# Antibody design against Vibrio antitoxin YwqK

The target is antitoxin YwqK from Vibrio.

Target sequence: MIMRVTEEELEFEDDALIYNGGLFTGVVFSTYSNGTLREEHSYVNGFLEGKCKEWHENGQLSKEWTQCSGNNSMLISQWYENSTCKSRGTYEHGVELNYIEWDKNGHLIEERELEVGSNLHQYLEKMRKLSAR

Starting antibody Fv, with heavy (HC) and light (LC) chains each numbered sequentially: VH: DVQLQESGPSLVKPSQTLSLTCSVTGDFIVVDSWSWIRKFPGNRLEYMGYVHYFGLTIYNPSLKSRISITRDTSKNQYYLDLNSVTTEDTATYYCANVRNDYWGQGTLVTVSA VL: DIVLTQSPATLSVTPGNSVSLSCRASQSISKNLHWYQQKSHESPRLLIKYASTLESGIPSRFSGSGSGTDFTLSINSVETEDFGMYFCQQRRLRARTFGGGTKLEIK

The predicted pose of the binder on its target:
């Protein structure tokens, strides 16, 4: 059974979520004024971890990712209110590795890739080495 | 040391979208979470929201239908978009990190016909 | 929403005297109350975090106390550089809110 709470039932201590005096594990959710789901974000021991979803007011999924501890690789997907794909991006240690975005008709708007040799790429390489030890 | 600088239009018409940029130097934005705060005429402060480096955004409930905070890690910038503005959105807008050790100087945005 | 009510709205003081500024929350926020100073033409500066913890670099004449709904910022022996606006902020909810502010001015 997964504990589900609204933001108003929680406290913050630094970056950690607290529920009834202890670190929160469960799902934090919010709704639109009409009662449909807006956000569901998973937490483990006070920190964002696990499945995270957000929806448009019409009930269609708008954003989805799985939060991993240790800043491992993540895929973040977004959709328009008509359910067409809006974007996909991959991230590691908070660094965007690649990103692609389309318009509502499926036409490419933007495409980005982490530039080899950039300062951000060098930061990522440093973080990879630290994690491998 | 980390420095923040707001940029964008100083005048926006009602019903338009107010768009601001915060440029961060001295560190990568991927290492922190970043917020927008505004000060109204009469010195009232309002916390607008923030973006966590893992994609979580937290918005003031009064703004949730109109606000978007995004970032571009390759430019080391993050952004505020506020839709459907009215004259009541006239304020000085600040960018700041979530722990508020670093603030920009603020930029006045006037919403007027 | 958690409403923070600051009093007084304006506080006039002669340098060298001590003052206390009040912040009251509409519901319990435990110790999740933070104090800021903003001088004219400057950005806000954090003074006190978690009701009573002095931020690094802030003079020891500043102190904070309180828990639950009633909080106090105290300035012992006010100096001329202390005049300006003081705001409280709650971080009990992710959607943070500020109080309406207290203006500290020279008497």
């Amino acid at each position: 059974m997964i504990m589900r709470v609204t933001e108003e039932e929680l406290e913050f201590e630094d970056d950690a979520l607290i529920y009834n005096g202890g670190l929160f594990t469960g799902v934090v959710f919010s709704t639109y004024s009409n009662g449909t789901l807006r956000e569901e974000h998973s937490y483990v021991n006070g920190f964002l971890e696990g499945k995270c979803k957000e929806w448009h007011e019409n009930g269609q999924l708008s954003k989805e990712w799985t939060q991993c501890s240790g800043n491992n690789s993540m895929l973040i997907s977004q959709w328009y209110e008509n359910s067409t794909c809006k974007s996909r991006g991959t991230y590691e240690h908070g660094v965007e590795l690649n990103y692609i975005e389309w318009d509502k008709n499926g036409h490419l708007i933007e495409e980005r890739e982490l530039e080899v040799g950039s300062n951000l790429h060098q930061y990522l390489e440093k973080m990879r080495k630290l994690s491998a030890r | 040391d980390v420095q923040l600088q707001e940029s964008g239009p100083s005048l926006v018409k009602p019903s338009q979208t107010l768009s601001l940029t915060c440029s961060v130097t001295g560190d990568f934005i991927v290492v922190d979470s970043w917020s927008w705060i505004r000060k109204f005429p009469g010195n009232r402060l309002e916390y607008m929201g923030y973006v966590h480096y893992f994609g979580l955004t937290i918005y003031n409930p009064s703004l949730k239908s109109r606000i978007s905070i995004t970032r571009d890690t390759s430019k080391n910038q993050y952004y505020l978009d506020l839709n459907s503005v009215t004259t009541e959105d006239t304020a000085t807008y600040y960018c700041a990190n979530v722990r508020n050790d670093y603030w920009g100087q603020g930029t006045l945005v006037t919403v007027s016909a | 929403d958690i409403v923070l009510t600051q009093s007084p709205a304006t506080l006039s003081v002669t340098p060298g005297n001590s003052v206390s500024l009040s912040c009251r929350a509409s519901q319990s926020i435990s110790k999740n109350l933070h104090w800021y100073q903003q001088k004219s033409h400057e950005s806000p500066r954090l003074l006190i975090k978690y009701a009573s913890t002095l931020e690094s670099g802030i003079p020891s004449r500043f102190s904070g106390s309180g828990s639950g709904t009633d909080f106090t910022l105290s300035i012992n022996s006010v100096e001329t550089e202390d005049f300006g606006m003081y705001f409280c902020q709650q971080r009990r909810l992710r959607a943070r809110t500020f109080g309406g502010g207290t203006k500290l001015e020279i008497k």

Nothing here was tested in the laboratory; all structures and binding changes are model predictions.

## Variant 1

Problem: HC Ile58, in CDR-H2, has no steady target contact. What does changing it to Phe do?

Solution: Computed binding goes up, making this the baseline. Phe58 has no steady contact either, but HC Phe54 gains packing on target Gly94 and HC Leu56 on target Trp65. HC Lys64 also leaves the like-charged target Arg38, so the benefit may be indirect.

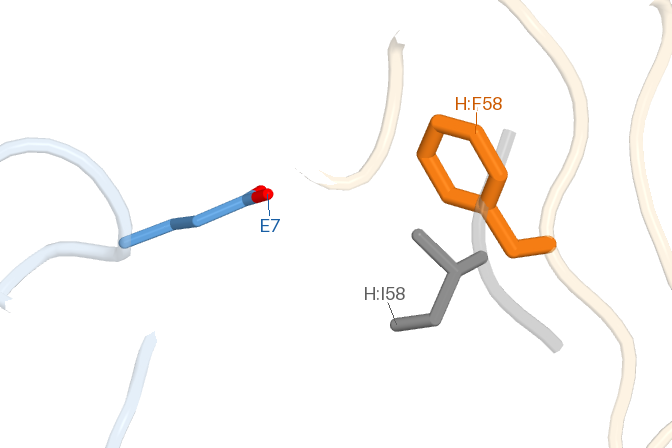
HC Ile58 to Phe near target Glu7, with the old side chain gray, the new one orange and the target blue. Dashes in these pictures mark polar contacts in a single prediction; the text follows the consensus of the predictions, so the two can differ.

## Variant 2

Problem: HC Leu56 packs on target Trp65, while HC Tyr59 and Val98 (CDR-H3) lack steady contacts. What follows from Leu56 to Val, Tyr59 to Trp and Val98 to Arg?

Solution: The baseline takes all three, as computed binding rises. Val56 nestles against target His41, Leu48 and Trp65, and Arg98 forms a salt bridge with target Asp15. Trp59 finds no steady partner. Snugger packing and charge pairing could both contribute.

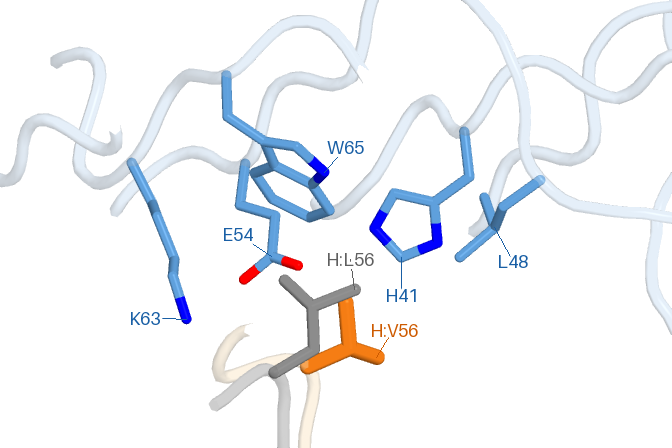
HC Leu56 to Val, with target His41, Leu48, Glu54, Lys63 and Trp65.

## Variant 3

Problem: HC Phe54 rests on target Gln67 and Met74, HC Arg99 grazes target Asp15, and LC Arg94 (CDR-L3) salt-bridges target Glu7 and Glu39. How do Phe54 to Gln, Arg99 to Lys and Arg94 to Tyr fare?

Solution: Computed binding goes up, and all three stay. The pose shifts: Gln54 hydrogen-bonds to the target Leu48 backbone, Tyr94 hydrogen-bonds to target Glu7 and packs on Glu8 and Phe12, and Lys99 has no steady contact. HC Ser33 and His52 gain hydrogen bonds to target Asp15. This polar network may outweigh the lost salt bridges.

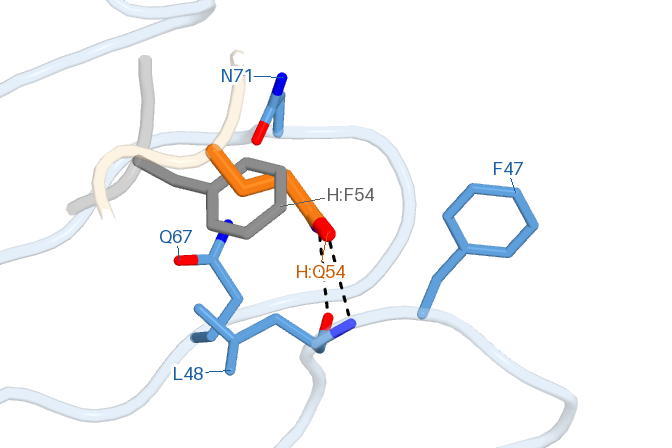
HC Phe54 to Gln near target Phe47, Leu48, Gln67 and Asn71, with the old binder laid onto the new pose.

## Variant 4

Problem: HC Phe28, in CDR-H1, lies against the target's helical Asn119, Leu120 and Tyr123. What happens with Phe28 to Leu?

Solution: Computed binding holds about level, so the baseline keeps Phe. Leu covers the same residues, suggesting that this patch accepts a hydrophobic side chain without a ring.

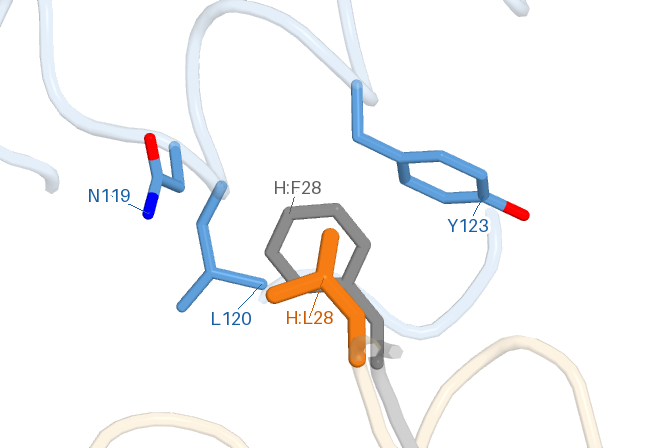
HC Phe28 to Leu beside target Asn119, Leu120 and Tyr123.

## Variant 5

Problem: HC Phe28 sits on that helix, HC Tyr53 packs on target Asp15 and Phe47, and LC Arg92 salt-bridges target Glu11. What comes of Phe28 to Met, Tyr53 to His and Arg92 to Ile?

Solution: Down goes computed binding, and the baseline stands. Met28 preserves the helix contacts, but His53 only brushes target Asp15, and Ile92 packs on target Glu11 without pairing its charge. Either loss could matter, as could the missing hydrogen bond from HC His52 to target Asp15.

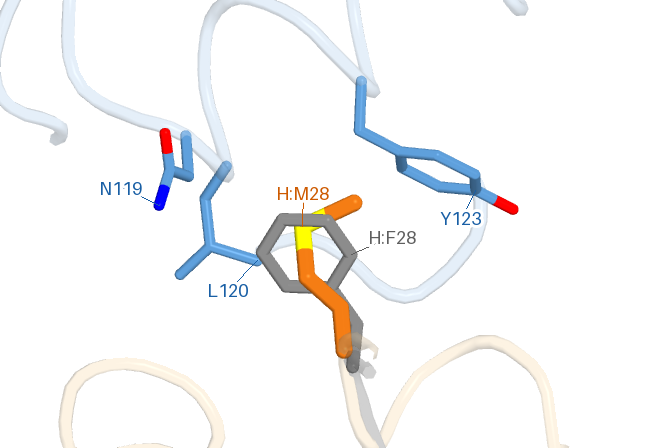
HC Phe28 to Met beside target Asn119, Leu120 and Tyr123.

## Variant 6

Problem: LC Leu93, in CDR-L3, packs on target Glu11. How does Leu93 to Pro affect the interface?

Solution: Computed binding falls steeply, so Leu stays. Pro93 packs on target Phe12, while LC Arg92 loses its backbone hydrogen bond to that residue and LC Tyr94 its bond to target Glu7. Proline restricts the backbone and, in this baseline, may misplace its neighbors.

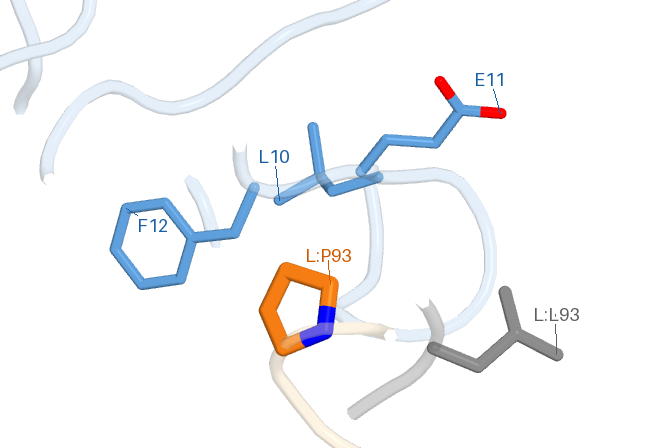
LC Leu93 to Pro near target Leu10, Glu11 and Phe12, with the old binder laid onto the new pose.

## Variant 7

Problem: HC His52 and Gln54 hydrogen-bond to the backbones of target Asp15 and Leu48, respectively, and HC Trp59 now packs on target Arg38 and Glu39. What do His52 to Asn, Gln54 to Phe and Trp59 to Tyr produce?

Solution: The variant is set aside because computed binding goes down. Asn52 and Tyr59 lack steady contacts. Phe54 packs on target Leu48 and Gln67, but its ring cannot replace the amide's hydrogen bond. HC Ser33 and Tyr53 also release target Asp15, so a weakened polar network is a plausible cause.

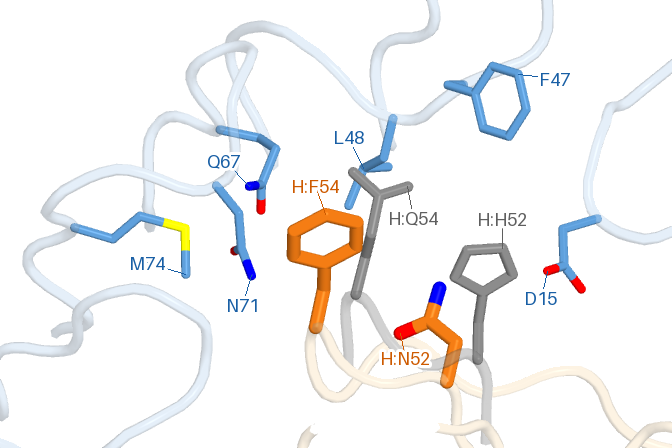
HC Gln54 to Phe and His52 to Asn, with target Asp15, Phe47, Leu48, Gln67, Asn71 and Met74.

## Variant 8

Problem: HC Tyr53 touches target Asp15 and Phe47, HC Val56 target His41, Leu48 and Trp65, and HC Trp59 target Arg38 and Glu39. Where do Tyr53 to Leu, Val56 to Ser and Trp59 to Asn lead?

Solution: Computed binding drops, leaving the baseline unchanged. Leu53 keeps only target Asp15, while Ser56 and Asn59 merely skim the surface. The smaller side chains probably bury less of the target, though their separate effects are unknown.

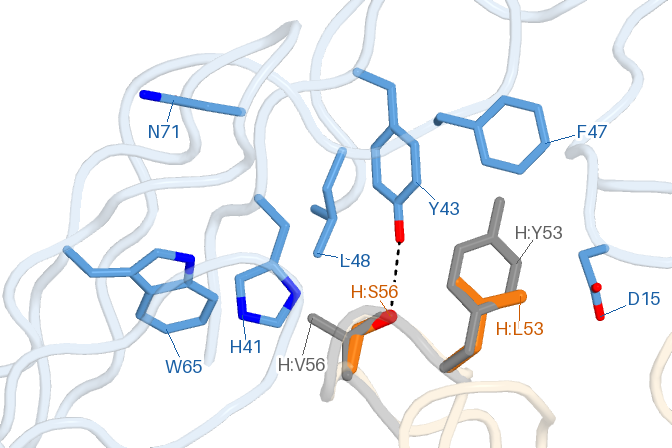
HC Val56 to Ser and Tyr53 to Leu, with target Asp15, His41, Tyr43, Phe47, Leu48, Trp65 and Asn71.

## Variant 9

Problem: HC Tyr50 and Thr57, in CDR-H2, graze target Phe12 and Glu7, respectively, and LC Leu93 packs on target Glu11. What results from Tyr50 to Phe, Thr57 to Ser and Leu93 to Pro?

Solution: Computed binding goes up, and the trio joins the baseline. Phe50 packs on target Phe12, perhaps fitting closer without the hydroxyl. Ser57 brushes target Glu39, and Pro93 brushes target Leu10 and Glu11. Proline alone was strongly unfavorable, so its effect apparently depends on the accompanying substitutions.

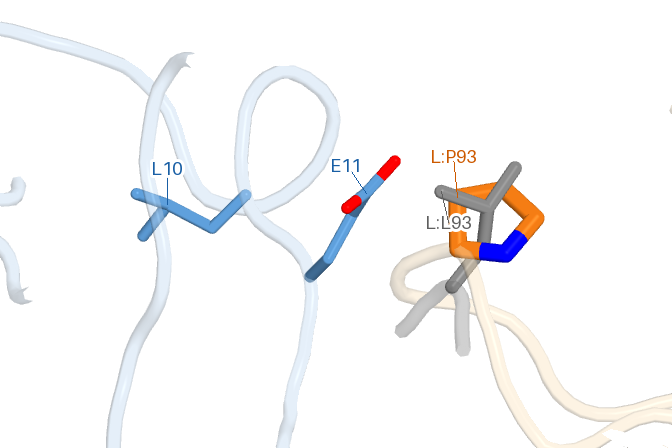
LC Leu93 to Pro beside target Leu10 and Glu11.

## Variant 10

Problem: HC Asp101, in CDR-H3, makes no steady target contact. What is the effect of Asp101 to Val?

Solution: There is little change in computed binding, and Asp remains. Val101 makes no steady contact either. Elsewhere, HC Arg98 gains packing on target Phe12 while HC Ser33 loses its bond to target Asp15, changes that may offset each other.

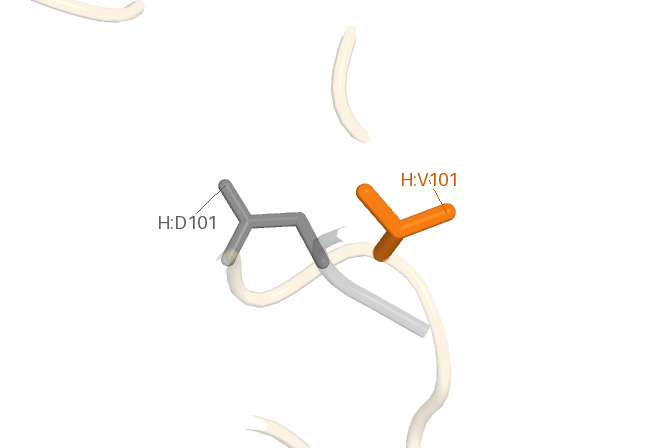
HC Asp101 to Val, with no target residue close enough to draw.

## Variant 11

Problem: HC Phe28 contacts the target helix, and HC Val30 packs on target Gly94 and Tyr123. HC Arg98 bonds to the target Asp14 backbone and salt-bridges Asp15. How do Phe28 to Leu, Val30 to Trp and Arg98 to Ala turn out?

Solution: Computed binding goes down sharply, and none is kept. The predicted pose is too uncertain to assign contacts. Trp30 might crowd its site, and Ala98 cannot pair with an acid, but both explanations are tentative.

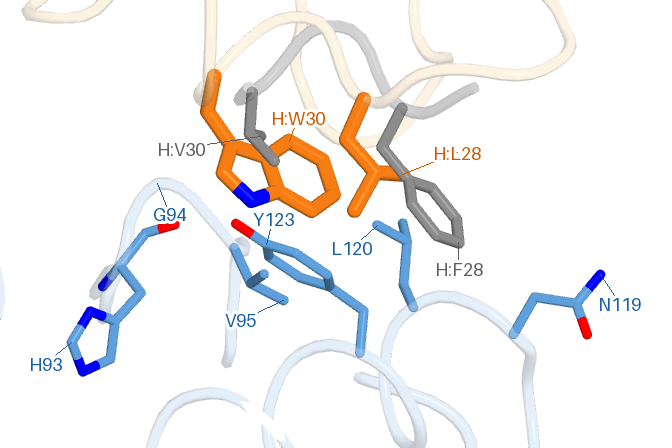
HC Val30 to Trp and Phe28 to Leu, laid onto the earlier pose near target His93, Gly94, Val95, Asn119, Leu120 and Tyr123.

## Variant 12

Problem: HC Phe28 packs on target Asn119, Leu120 and Tyr123, while LC Ala95 has no steady contact. What about Phe28 to Leu with Ala95 to Pro?

Solution: Both enter the baseline, since computed binding climbs. Leu28 keeps the helix contacts, and Pro95 gains none. HC Trp59 adds a backbone hydrogen bond to target Glu7, and framework HC Asp72 a salt bridge with target Arg112. Proline may stiffen CDR-L3 helpfully, but it is never tried alone.

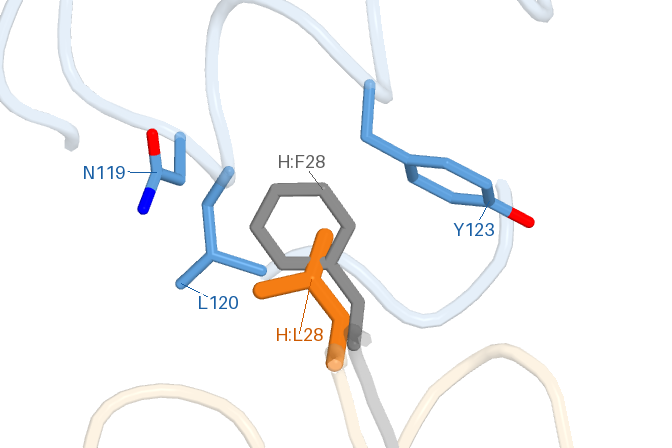
HC Phe28 to Leu against target Asn119, Leu120 and Tyr123.

## Variant 13

Problem: HC Leu28 lies on the target helix, HC Phe58 now packs on target Glu7, Phe12 and Leu17, and HC Arg98 binds target Asp14 and Asp15. What do Leu28 to Glu, Phe58 to Tyr and Arg98 to Gln bring?

Solution: The baseline holds, as computed binding declines. Glu28 loses target Tyr123, and Gln98 retains the backbone bond to target Asp14 but not the salt bridge. Tyr58 trades target Glu7 for a hydrogen bond to target Tyr43, which apparently cannot offset the losses.

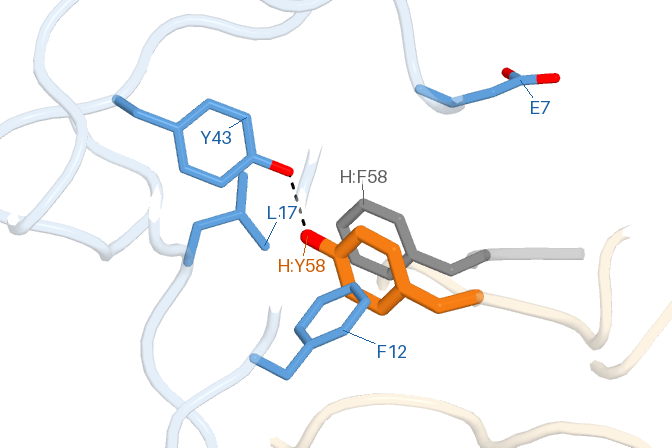
HC Phe58 to Tyr, with target Glu7, Phe12, Leu17 and Tyr43.

## Variant 14

Problem: HC Gln54 engages target Phe47 and Leu48, HC Trp59 target Glu7, Arg38 and Glu39, and LC Pro93 grazes target Glu11. What follows from Gln54 to Met, Trp59 to Tyr and Pro93 to Ala?

Solution: Computed binding goes far down, and the variant is dropped. Met54 moves to target Gln67, giving up the Leu48 hydrogen bond. Tyr59 makes only glancing contact, and Ala93 nothing steady. HC Ser33 and His52 lose target Asp15, again suggesting a disrupted polar network.

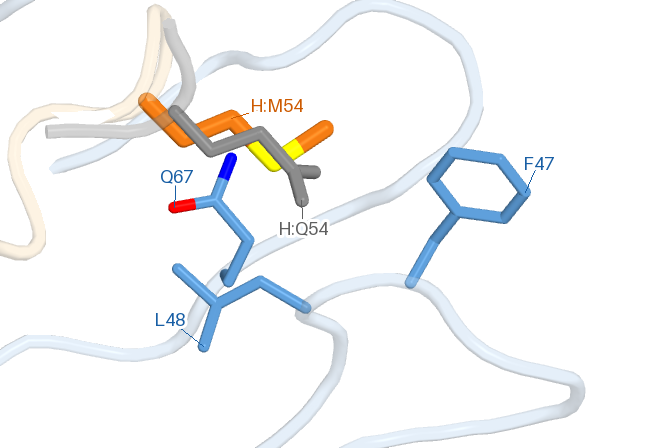
HC Gln54 to Met near target Phe47, Leu48 and Gln67.

## What the predictions favor

Variant 12 is the best overall, with a confidently modelled interface and computed binding far above the start.

Final sequence: VH: DVQLQESGPSLVKPSQTLSLTCSVTGDLIVVDSWSWIRKFPGNRLEYMGFVHYQGVSFWNPSLKSRISITRDTSKNQYYLDLNSVTTEDTATYYCANRKNDYWGQGTLVTVSA VL: DIVLTQSPATLSVTPGNSVSLSCRASQSISKNLHWYQQKSHESPRLLIKYASTLESGIPSRFSGSGSGTDFTLSINSVETEDFGMYFCQQRRPYPRTFGGGTKLEIK

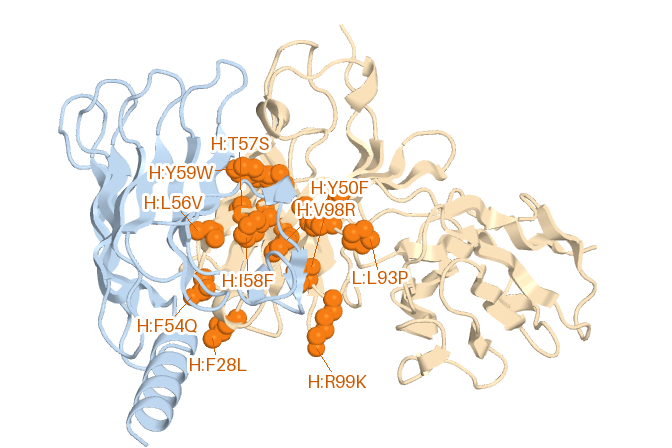
The final complex, with the target pale blue, the binder pale orange and side chains that differ from the start as orange spheres.

At the target's acidic Asp14–Asp15 loop, the predictions favor a positive HC Arg98 supported by hydrogen bonds from HC Ser33 and His52. LC Arg92 supplies another positive charge near target Glu11 and Glu13, and the HC Gln54 amide suits the target Leu48 backbone.

Aromatic side chains fit around target Phe12 (HC Phe50, HC Phe58, LC Tyr94), Phe47 (HC Tyr53) and Arg38 and Glu39 (HC Trp59). Compact, hydrophobic HC Val56 fits target His41, Leu48 and Trp65. The helix bearing target Tyr123 takes Leu or Phe at HC 28, alongside HC Val30 and Val31.

The predictions argue against removing those positive charges, making HC 54 nonpolar, shrinking the CDR-H2 packing residues, or placing charge at HC 28 or bulk at HC 30, although these cautions come from combined substitutions. Proline at LC 93 is favored only together with HC Phe50 and Ser57, and should not be introduced alone.